Client: I have a nanobody aimed at the J domain of the HscB homolog from Aliivibrio salmonicida, a co-chaperone protein. What are the two sequences?

Consultant: Both chains are numbered sequentially from their first residue, so these are not standard antibody numbers.

Target, HscB homolog J domain: NHFELFGLPNQFELDGGLLSAQFLELQKRFHPDNFATSSERDRLLSVQKAAQINDAYQTLKNPVTRAEYILSE
Starting nanobody: QVQLVESGGGLVQAGGSLRLSCTASGRTSSIIMMAWFRQAPGKERDRVSAILLALDLTWYHDSVKGRFTISRDNAKNTVYLQMNSLKPEDTAVYYCAAFKPNRERGIPEVYYWGQGTQVTVSS

Predicted structure:
């Protein structure tokens, strides 16, 4: 789930600074530019992973969408 | 609901160019990625190119990389496919697709398809 993606406790209260730091680390690791010479499949996977990371971050950083996400779990 | 409308298809000679457009309307806020697919007669629908809207990150199938360029207009909910150096094997119906998040797998999934626009490349 989104909390596991960022290595955070699965709860409403979170450390925004830690969330941002984990987001930046994942962005660096999985950015599609790191896969420019990889197969088309691996390049597709990197874009899909970037989408997942970005969606999870936007969901958790906002308290309203974070609460909605927790309730949907 | 989201509606996707493609335009810009047509008949073109090999070596020529076309620019496809896909405009999204309706409740577009949940759309995170858009893509072009194509389906040639007797073949399955294949991915051609994709763009992650938040970051403008792009992907291309090897058969079109270097010839096709996907782009978007932030203000118009429109995605473009600039197709250069067209070959007869590019002949297909081209479909616009819109993706939403998939919480179970984390991989975006297609929720909406356009009606398609025909591209025919003559030799």

Client: How firm is the evidence, and where does the nanobody sit?

Consultant: Every structure and every binding outcome here is a computer prediction; nothing has been measured. The modelled site is mostly helical. Its greasy part includes the target's Pro32, Leu44, Val47, Ala50 and Ala51, and around these lie polar or charged residues: Gln27, Glu40, Arg43, Gln48, Gln52, Asn54 and Asp55. In the binder, CDR2 supplies Leu52 against Ala50 and Ala51, Leu57 against Pro32, and Trp59 against Arg43 and Leu44, with a side-chain hydrogen bond to the backbone of Glu40. Framework Asp62 forms a salt bridge with Arg43. CDR3 covers Gln48, Ala51 and Asp55.

Client: Take I32L/L55F/I107T first. Is this design an improvement over the incumbent for binding the target?

Consultant: In the incumbent, Ile32 in CDR1 grazes the target's Ala51, Leu55 in CDR2 grazes Gln27, and Ile107 in CDR3 rests against Gln48. The prediction is no, it's a large step backward, and the incumbent stays. The model offers no trustworthy pose, so there are no new contacts to read. Thr107 is smaller and more polar than isoleucine, which may hurt, but the three substitutions can't be separated.

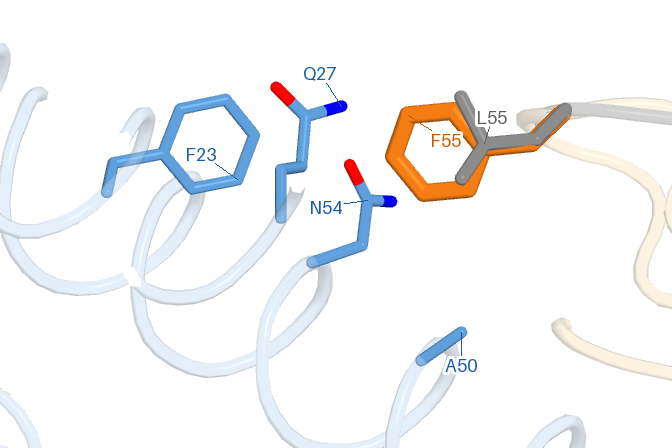
Close-up of L55F, laid onto the earlier design's pose, with the old side chain gray, the new one orange and the target's Phe23, Gln27, Ala50 and Asn54 blue. The close-ups each come from a single predicted structure, whose polar contacts are dashed; some don't hold up in repeat predictions, and the text doesn't count them.

Client: Does L57F/R103I/P108L make this a weaker binder of the target?

Consultant: Leu57 in CDR2 sits against the target's Pro32. In CDR3, Arg103 lies on Tyr69 and hydrogen-bonds to Ser72, while Pro108 covers Gln48 and Ala51. Yes, much weaker by prediction, so the incumbent is unchanged. Again no reliable pose emerges. One plausible cost is Arg103's hydrogen bond, which isoleucine's side chain cannot make.

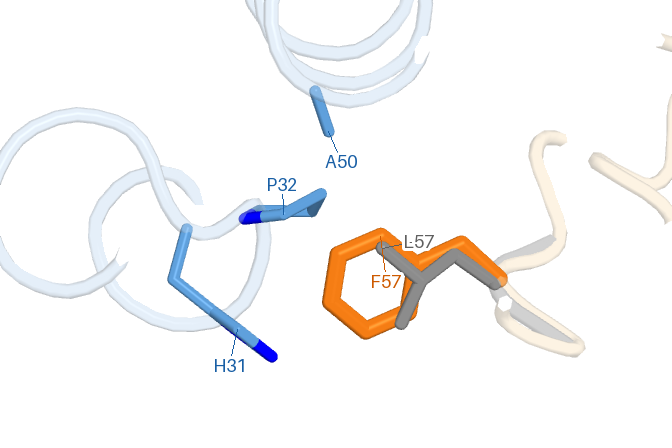
Close-up of L57F, laid onto the earlier design's pose, near the target's His31, Pro32 and Ala50.

Client: Judge the L57M/I107Y/V110P design: does binding to the target drop?

Consultant: Leu57 touches the target's Pro32 and Ile107 touches Gln48, while Val110 in CDR3 has no steady contact. No, predicted binding climbs, and this design becomes the incumbent. Met57 keeps Pro32, and Tyr107 covers Gln48 and adds Lys49. The larger aromatic ring at 107 probably helps by covering more surface, though the credit is shared. Pro110 still touches nothing steadily.

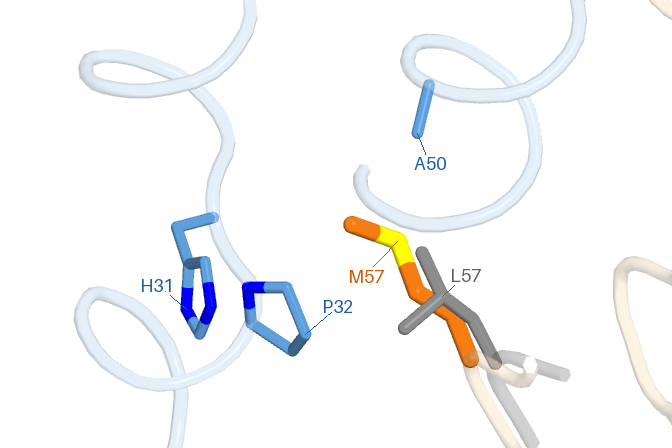
Close-up of L57M near the target's His31, Pro32 and Ala50.

Client: Is binding lower or higher after Y107P/P108K?

Consultant: Tyr107 now covers the target's Gln48 and Lys49, and its neighbor Pro108 covers Gln48 and Ala51. Lower, according to the prediction, so the substitutions are dropped. Pro107 reaches only Ala51, and Lys108 merely brushes Gln48. Losing the aromatic ring is a likely part of the cost.

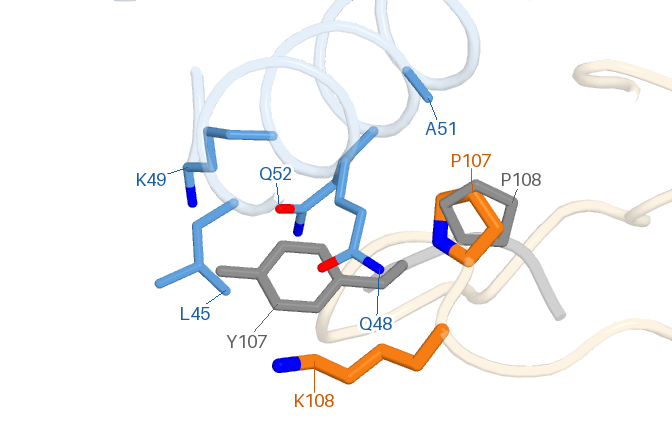
Close-up of Y107P/P108K near the target's Leu45, Gln48, Lys49, Ala51 and Gln52.

Client: So if I introduce P101A/G106T/Y107Q, does binding go down?

Consultant: All three are in CDR3. Pro101 rests on the target's Asp55, Gly106 skims Gln52, and Tyr107 covers Gln48 and Lys49. Yes, it is predicted to drop a long way, and the incumbent holds. The pose is too uncertain to give contacts. Glutamine can hydrogen-bond but has no aromatic ring, which may matter at 107.

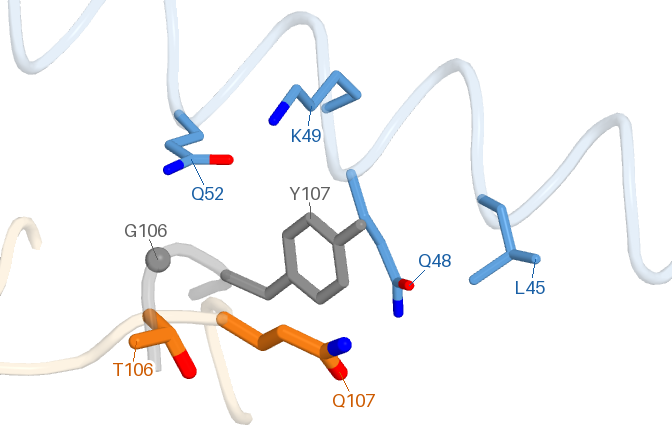
Close-up of Y107Q/G106T near the target's Leu45, Gln48, Lys49 and Gln52.

Client: Is I32A/P108L/Y111D an improvement over the incumbent?

Consultant: Ile32 only grazes the target's Ala51, Pro108 covers Gln48 and Ala51, and Tyr111 in CDR3 has no steady contact. Yes, a predicted improvement, and it becomes the incumbent. Ala32 and Asp111 touch nothing steadily, and Leu108 just skims Gln48. The gains appear elsewhere: Tyr107 shifts onto Ala51 and makes a backbone hydrogen bond to Gln48, while framework Lys65 hydrogen-bonds to the backbone of Ala36. The better result may come from this resettling, but no single substitution can claim it.

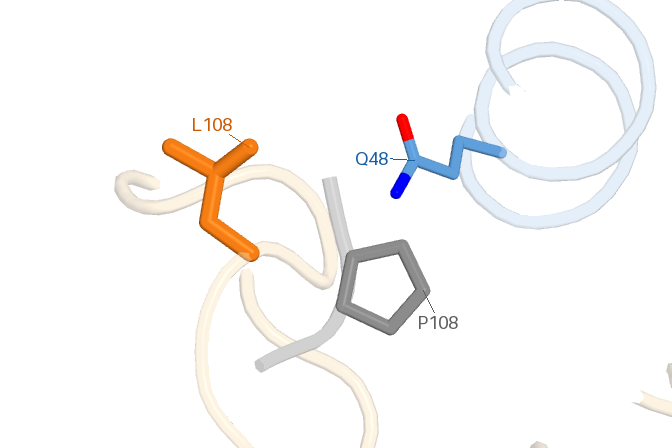
Close-up of P108L, with the old binder laid onto the new pose, near the target's Gln48.

Client: Does T58V/E104R make it a weaker binder?

Consultant: Thr58 in CDR2 grazes the target's Val47, and Glu104 in CDR3 has no steady contact. No, a stronger one by prediction, and it takes over as the incumbent. Val58 lightly touches Pro32 as well as Val47, which suits a greasier side chain. Arg104 still makes no steady contact, so the contacts explain the gain only partly.

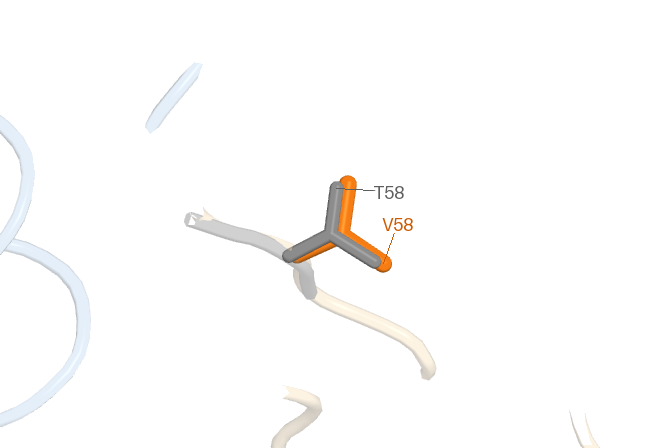
Close-up of T58V, with no target residue close enough to be drawn.

Client: Judge L52V/Y107F: does binding drop?

Consultant: Leu52 lies on the target's Ala50 and Ala51. Tyr107 now lies against Ala51, Gln52 and Asp55, with a hydrogen bond to Asp55 and a backbone one to Gln48. Yes, it drops in the prediction, and the incumbent stays. Val52 keeps only Ala51. Phe107 retains the backbone bond and touches Gln48 and Ala51, but loses Gln52 and Asp55. Phenylalanine lacks tyrosine's hydroxyl, so the lost hydrogen bond is a reasonable suspect, alongside the shorter Val52.

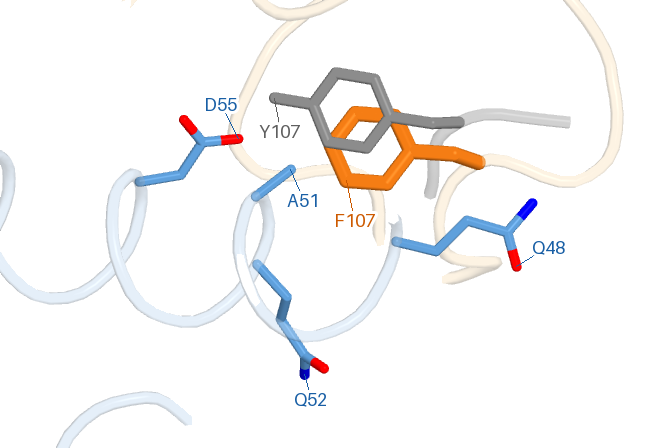
Close-up of Y107F near the target's Gln48, Ala51, Gln52 and Asp55.

Client: Is binding lower or higher after A54V/L55M/G106W?

Consultant: In CDR2, Ala54 skims the target's Asn54 and Leu55 lies on Gln27; in CDR3, Gly106 skims Gln52. Lower, the model predicts, so nothing carries forward. Val54 and Met55 keep the old contacts. Trp106 gains Lys49 and Gln52, but Tyr107 loses its own contact with Gln52. The bulky tryptophan may be crowding its neighbor.

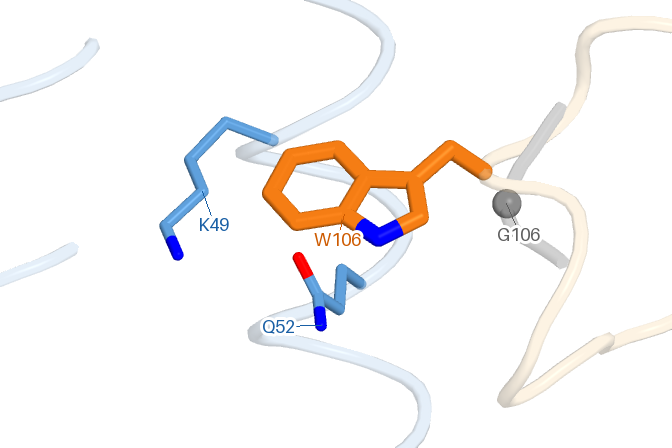
Close-up of G106W near the target's Lys49 and Gln52.

Client: If I introduce Y107S/L108V, does binding go down?

Consultant: Tyr107 holds Ala51, Gln52 and Asp55 and bonds to Gln48 and Asp55, all on the target; Leu108 just skims Gln48. Yes, a large predicted drop, and the incumbent remains. Neither Ser107 nor Val108 keeps a steady contact. Serine has a hydroxyl but is far smaller than tyrosine, which probably leaves it unable to replace those contacts.

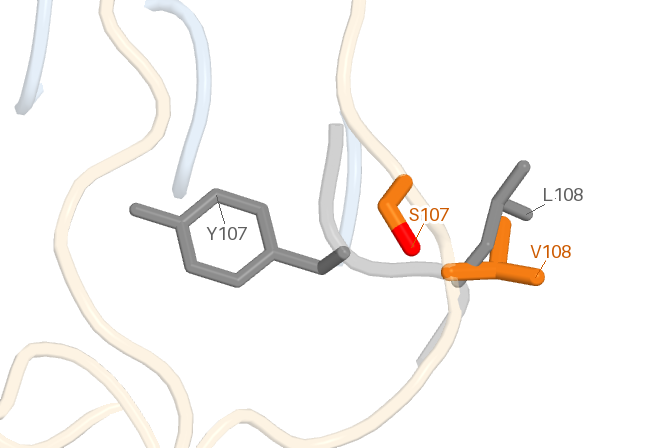
Close-up of Y107S/L108V, with the old binder laid onto the new pose and no target residue close enough to be drawn.

Client: Is L52V/W59Q an improvement over the incumbent?

Consultant: Leu52 covers the target's Ala50 and Ala51. Trp59 covers Arg43 and Leu44, and its side chain hydrogen-bonds to the backbone of Glu40. No, it's predicted to be far worse, and the incumbent stands. Val52 touches Val47 and Ala51; Gln59 touches Arg43, Leu44 and Val47 but loses the Glu40 bond. Tyr107 also loses Gln52 and Asp55. Swapping a large aromatic for a smaller polar chain is a likely contributor.

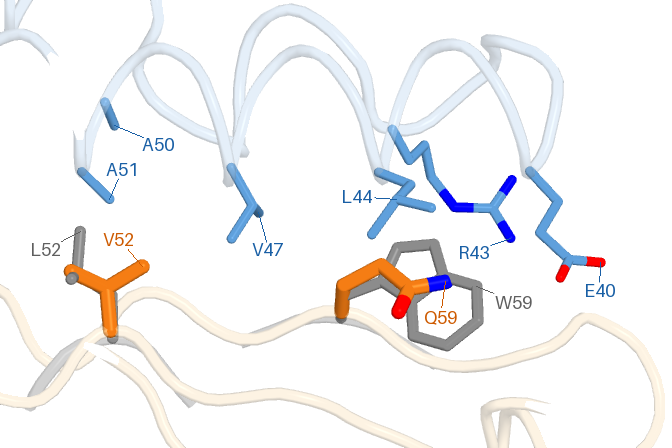
Close-up of W59Q/L52V near the target's Glu40, Arg43, Leu44, Val47, Ala50 and Ala51.

Client: Does L52P/L55Y/P101L make the binder weaker?

Consultant: Leu52 covers the target's Ala50 and Ala51, Leu55 lies on Gln27, and Pro101 skims Asp55. Yes, much weaker by prediction, so the incumbent is kept. With no dependable pose, the contacts can't say which substitution does the damage.

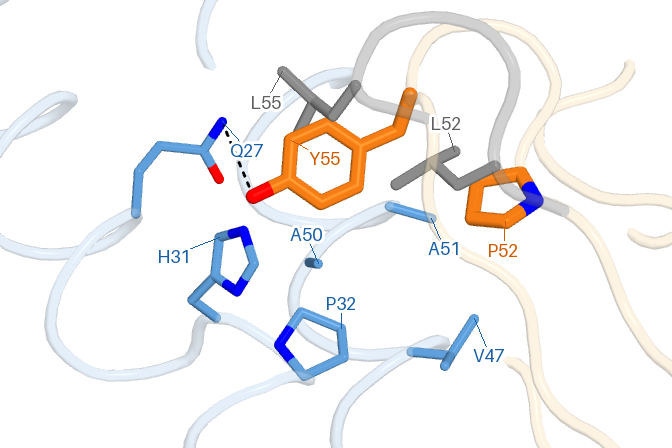
Close-up of L52P/L55Y near the target's Gln27, His31, Pro32, Val47, Ala50 and Ala51.

Client: Judge L52P/A54I/Y107F: does binding drop?

Consultant: Leu52 sits on the target's Ala50 and Ala51, Ala54 grazes Asn54, and Tyr107 has its contacts with Ala51, Gln52 and Asp55 plus the two hydrogen bonds. Yes, it is expected to drop sharply, and the incumbent stays. Pro52 touches Val47 and Ala51, and Ile54 still grazes Asn54. Phe107 keeps the backbone bond to Gln48 and the contact with Ala51, but loses Asp55. The missing hydroxyl may again contribute, and Met57 also loses His31.

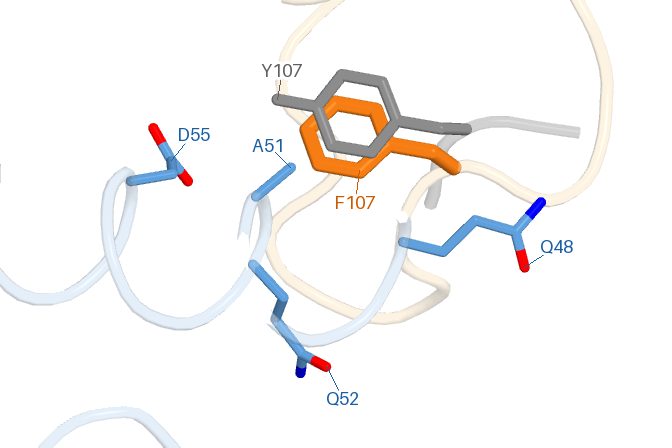
Close-up of Y107F near the target's Gln48, Ala51, Gln52 and Asp55.

Client: Is binding lower or higher after L55F/G106P/L108V?

Consultant: Leu55 lies on the target's Gln27, Gly106 skims Gln52, and Leu108 skims Gln48. Neither; predicted binding is essentially the same, and the incumbent is retained. Phe55 trades Gln27 for Phe23 and Asn54, Pro106 sits more firmly on Gln52, and Val108 still skims Gln48. The exchanged contacts may simply balance.

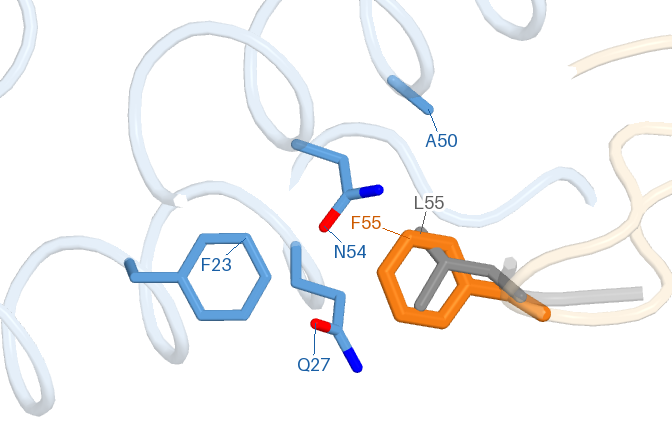
Close-up of L55F near the target's Phe23, Gln27, Ala50 and Asn54.

Client: If I introduce V58Q/Y107S, does binding go down?

Consultant: Val58 grazes the target's Pro32 and Val47, and Tyr107 makes its usual contacts and both hydrogen bonds. Yes, predicted binding falls far, and the incumbent holds. Gln58 grazes only Val47. Ser107 keeps the backbone bond to Gln48 but nothing else, so the lost side-chain contacts are the likelier problem.

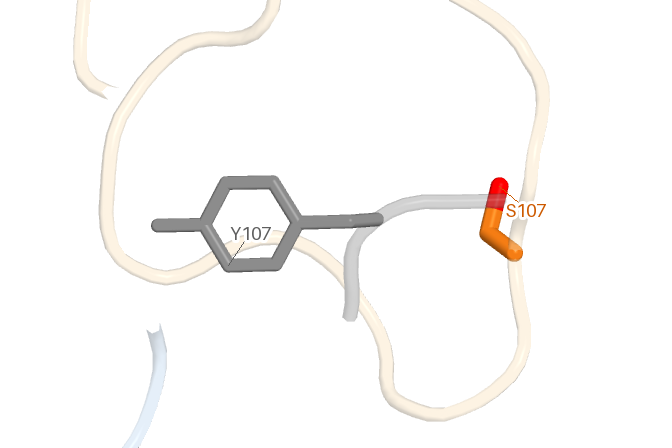
Close-up of Y107S, with the old binder laid onto the new pose and no target residue close enough to be drawn.

Client: Is A54Q/P101N/R103N an improvement?

Consultant: Ala54 grazes the target's Asn54 and Pro101 grazes Asp55, while Arg103 no longer has a steady contact. No, it's predicted to be on par, so the incumbent stays. Gln54 gains a hydrogen bond to Asn54, and both Asn101 and Asn103 graze Asp55. Why the added bond brings no gain isn't clear from the contacts.

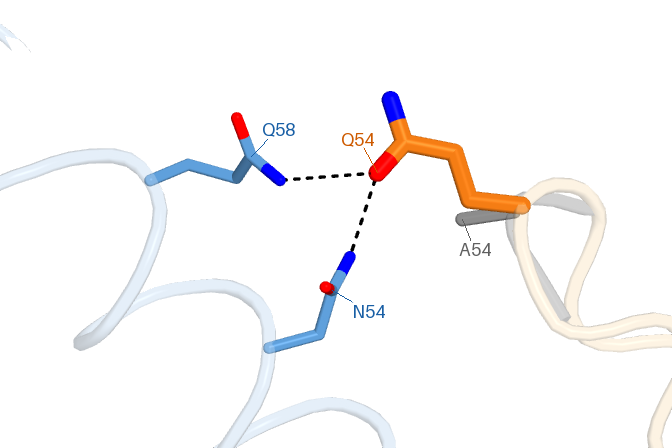
Close-up of A54Q near the target's Asn54 and Gln58.

Client: Which design ends up best?

Consultant: The one that introduced T58V/E104R. Relative to the start it carries I32A/L57M/T58V/E104R/I107Y/P108L/V110P/Y111D, and it is predicted to bind far better, with moderate confidence in its interface.

Best design: QVQLVESGGGLVQAGGSLRLSCTASGRTSSIAMMAWFRQAPGKERDRVSAILLALDMVWYHDSVKGRFTISRDNAKNTVYLQMNSLKPEDTAVYYCAAFKPNRRRGYLEPDYWGQGTQVTVSS

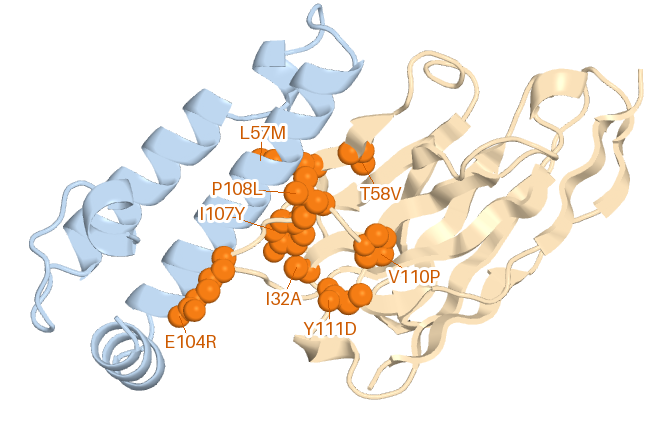
The whole final complex, with the target pale blue, the binder pale orange and the side chains that differ from the start shown as orange spheres.

Client: So what does this target want from a binder?

Consultant: The predictions favor tyrosine at 107, whose ring covers Ala51 and Gln52 and whose hydroxyl matches a hydrogen bond to Asp55. Proline, glutamine, phenylalanine and serine there all appear in losing designs, though always with other substitutions. Leucine at 52 suits Ala50 and Ala51; valine and proline appear only in losing combinations. Keep Trp59 for its broad contact and its bond to Glu40's backbone, remembering that its one replacement came with L52V.

Methionine at 57 and valine at 58 fit the greasy ground near Pro32 and Val47, again on shared evidence. Position 55 looks more forgiving: phenylalanine sits in one failure and one tie. At 106, avoid tryptophan's bulk; proline appears tolerable. Extra polar contacts at 54 aren't a proven route to gains. Asp62, opposite Arg43, and Lys65, bonded to Ala36's backbone, are worth preserving, but neither is tested by substitution.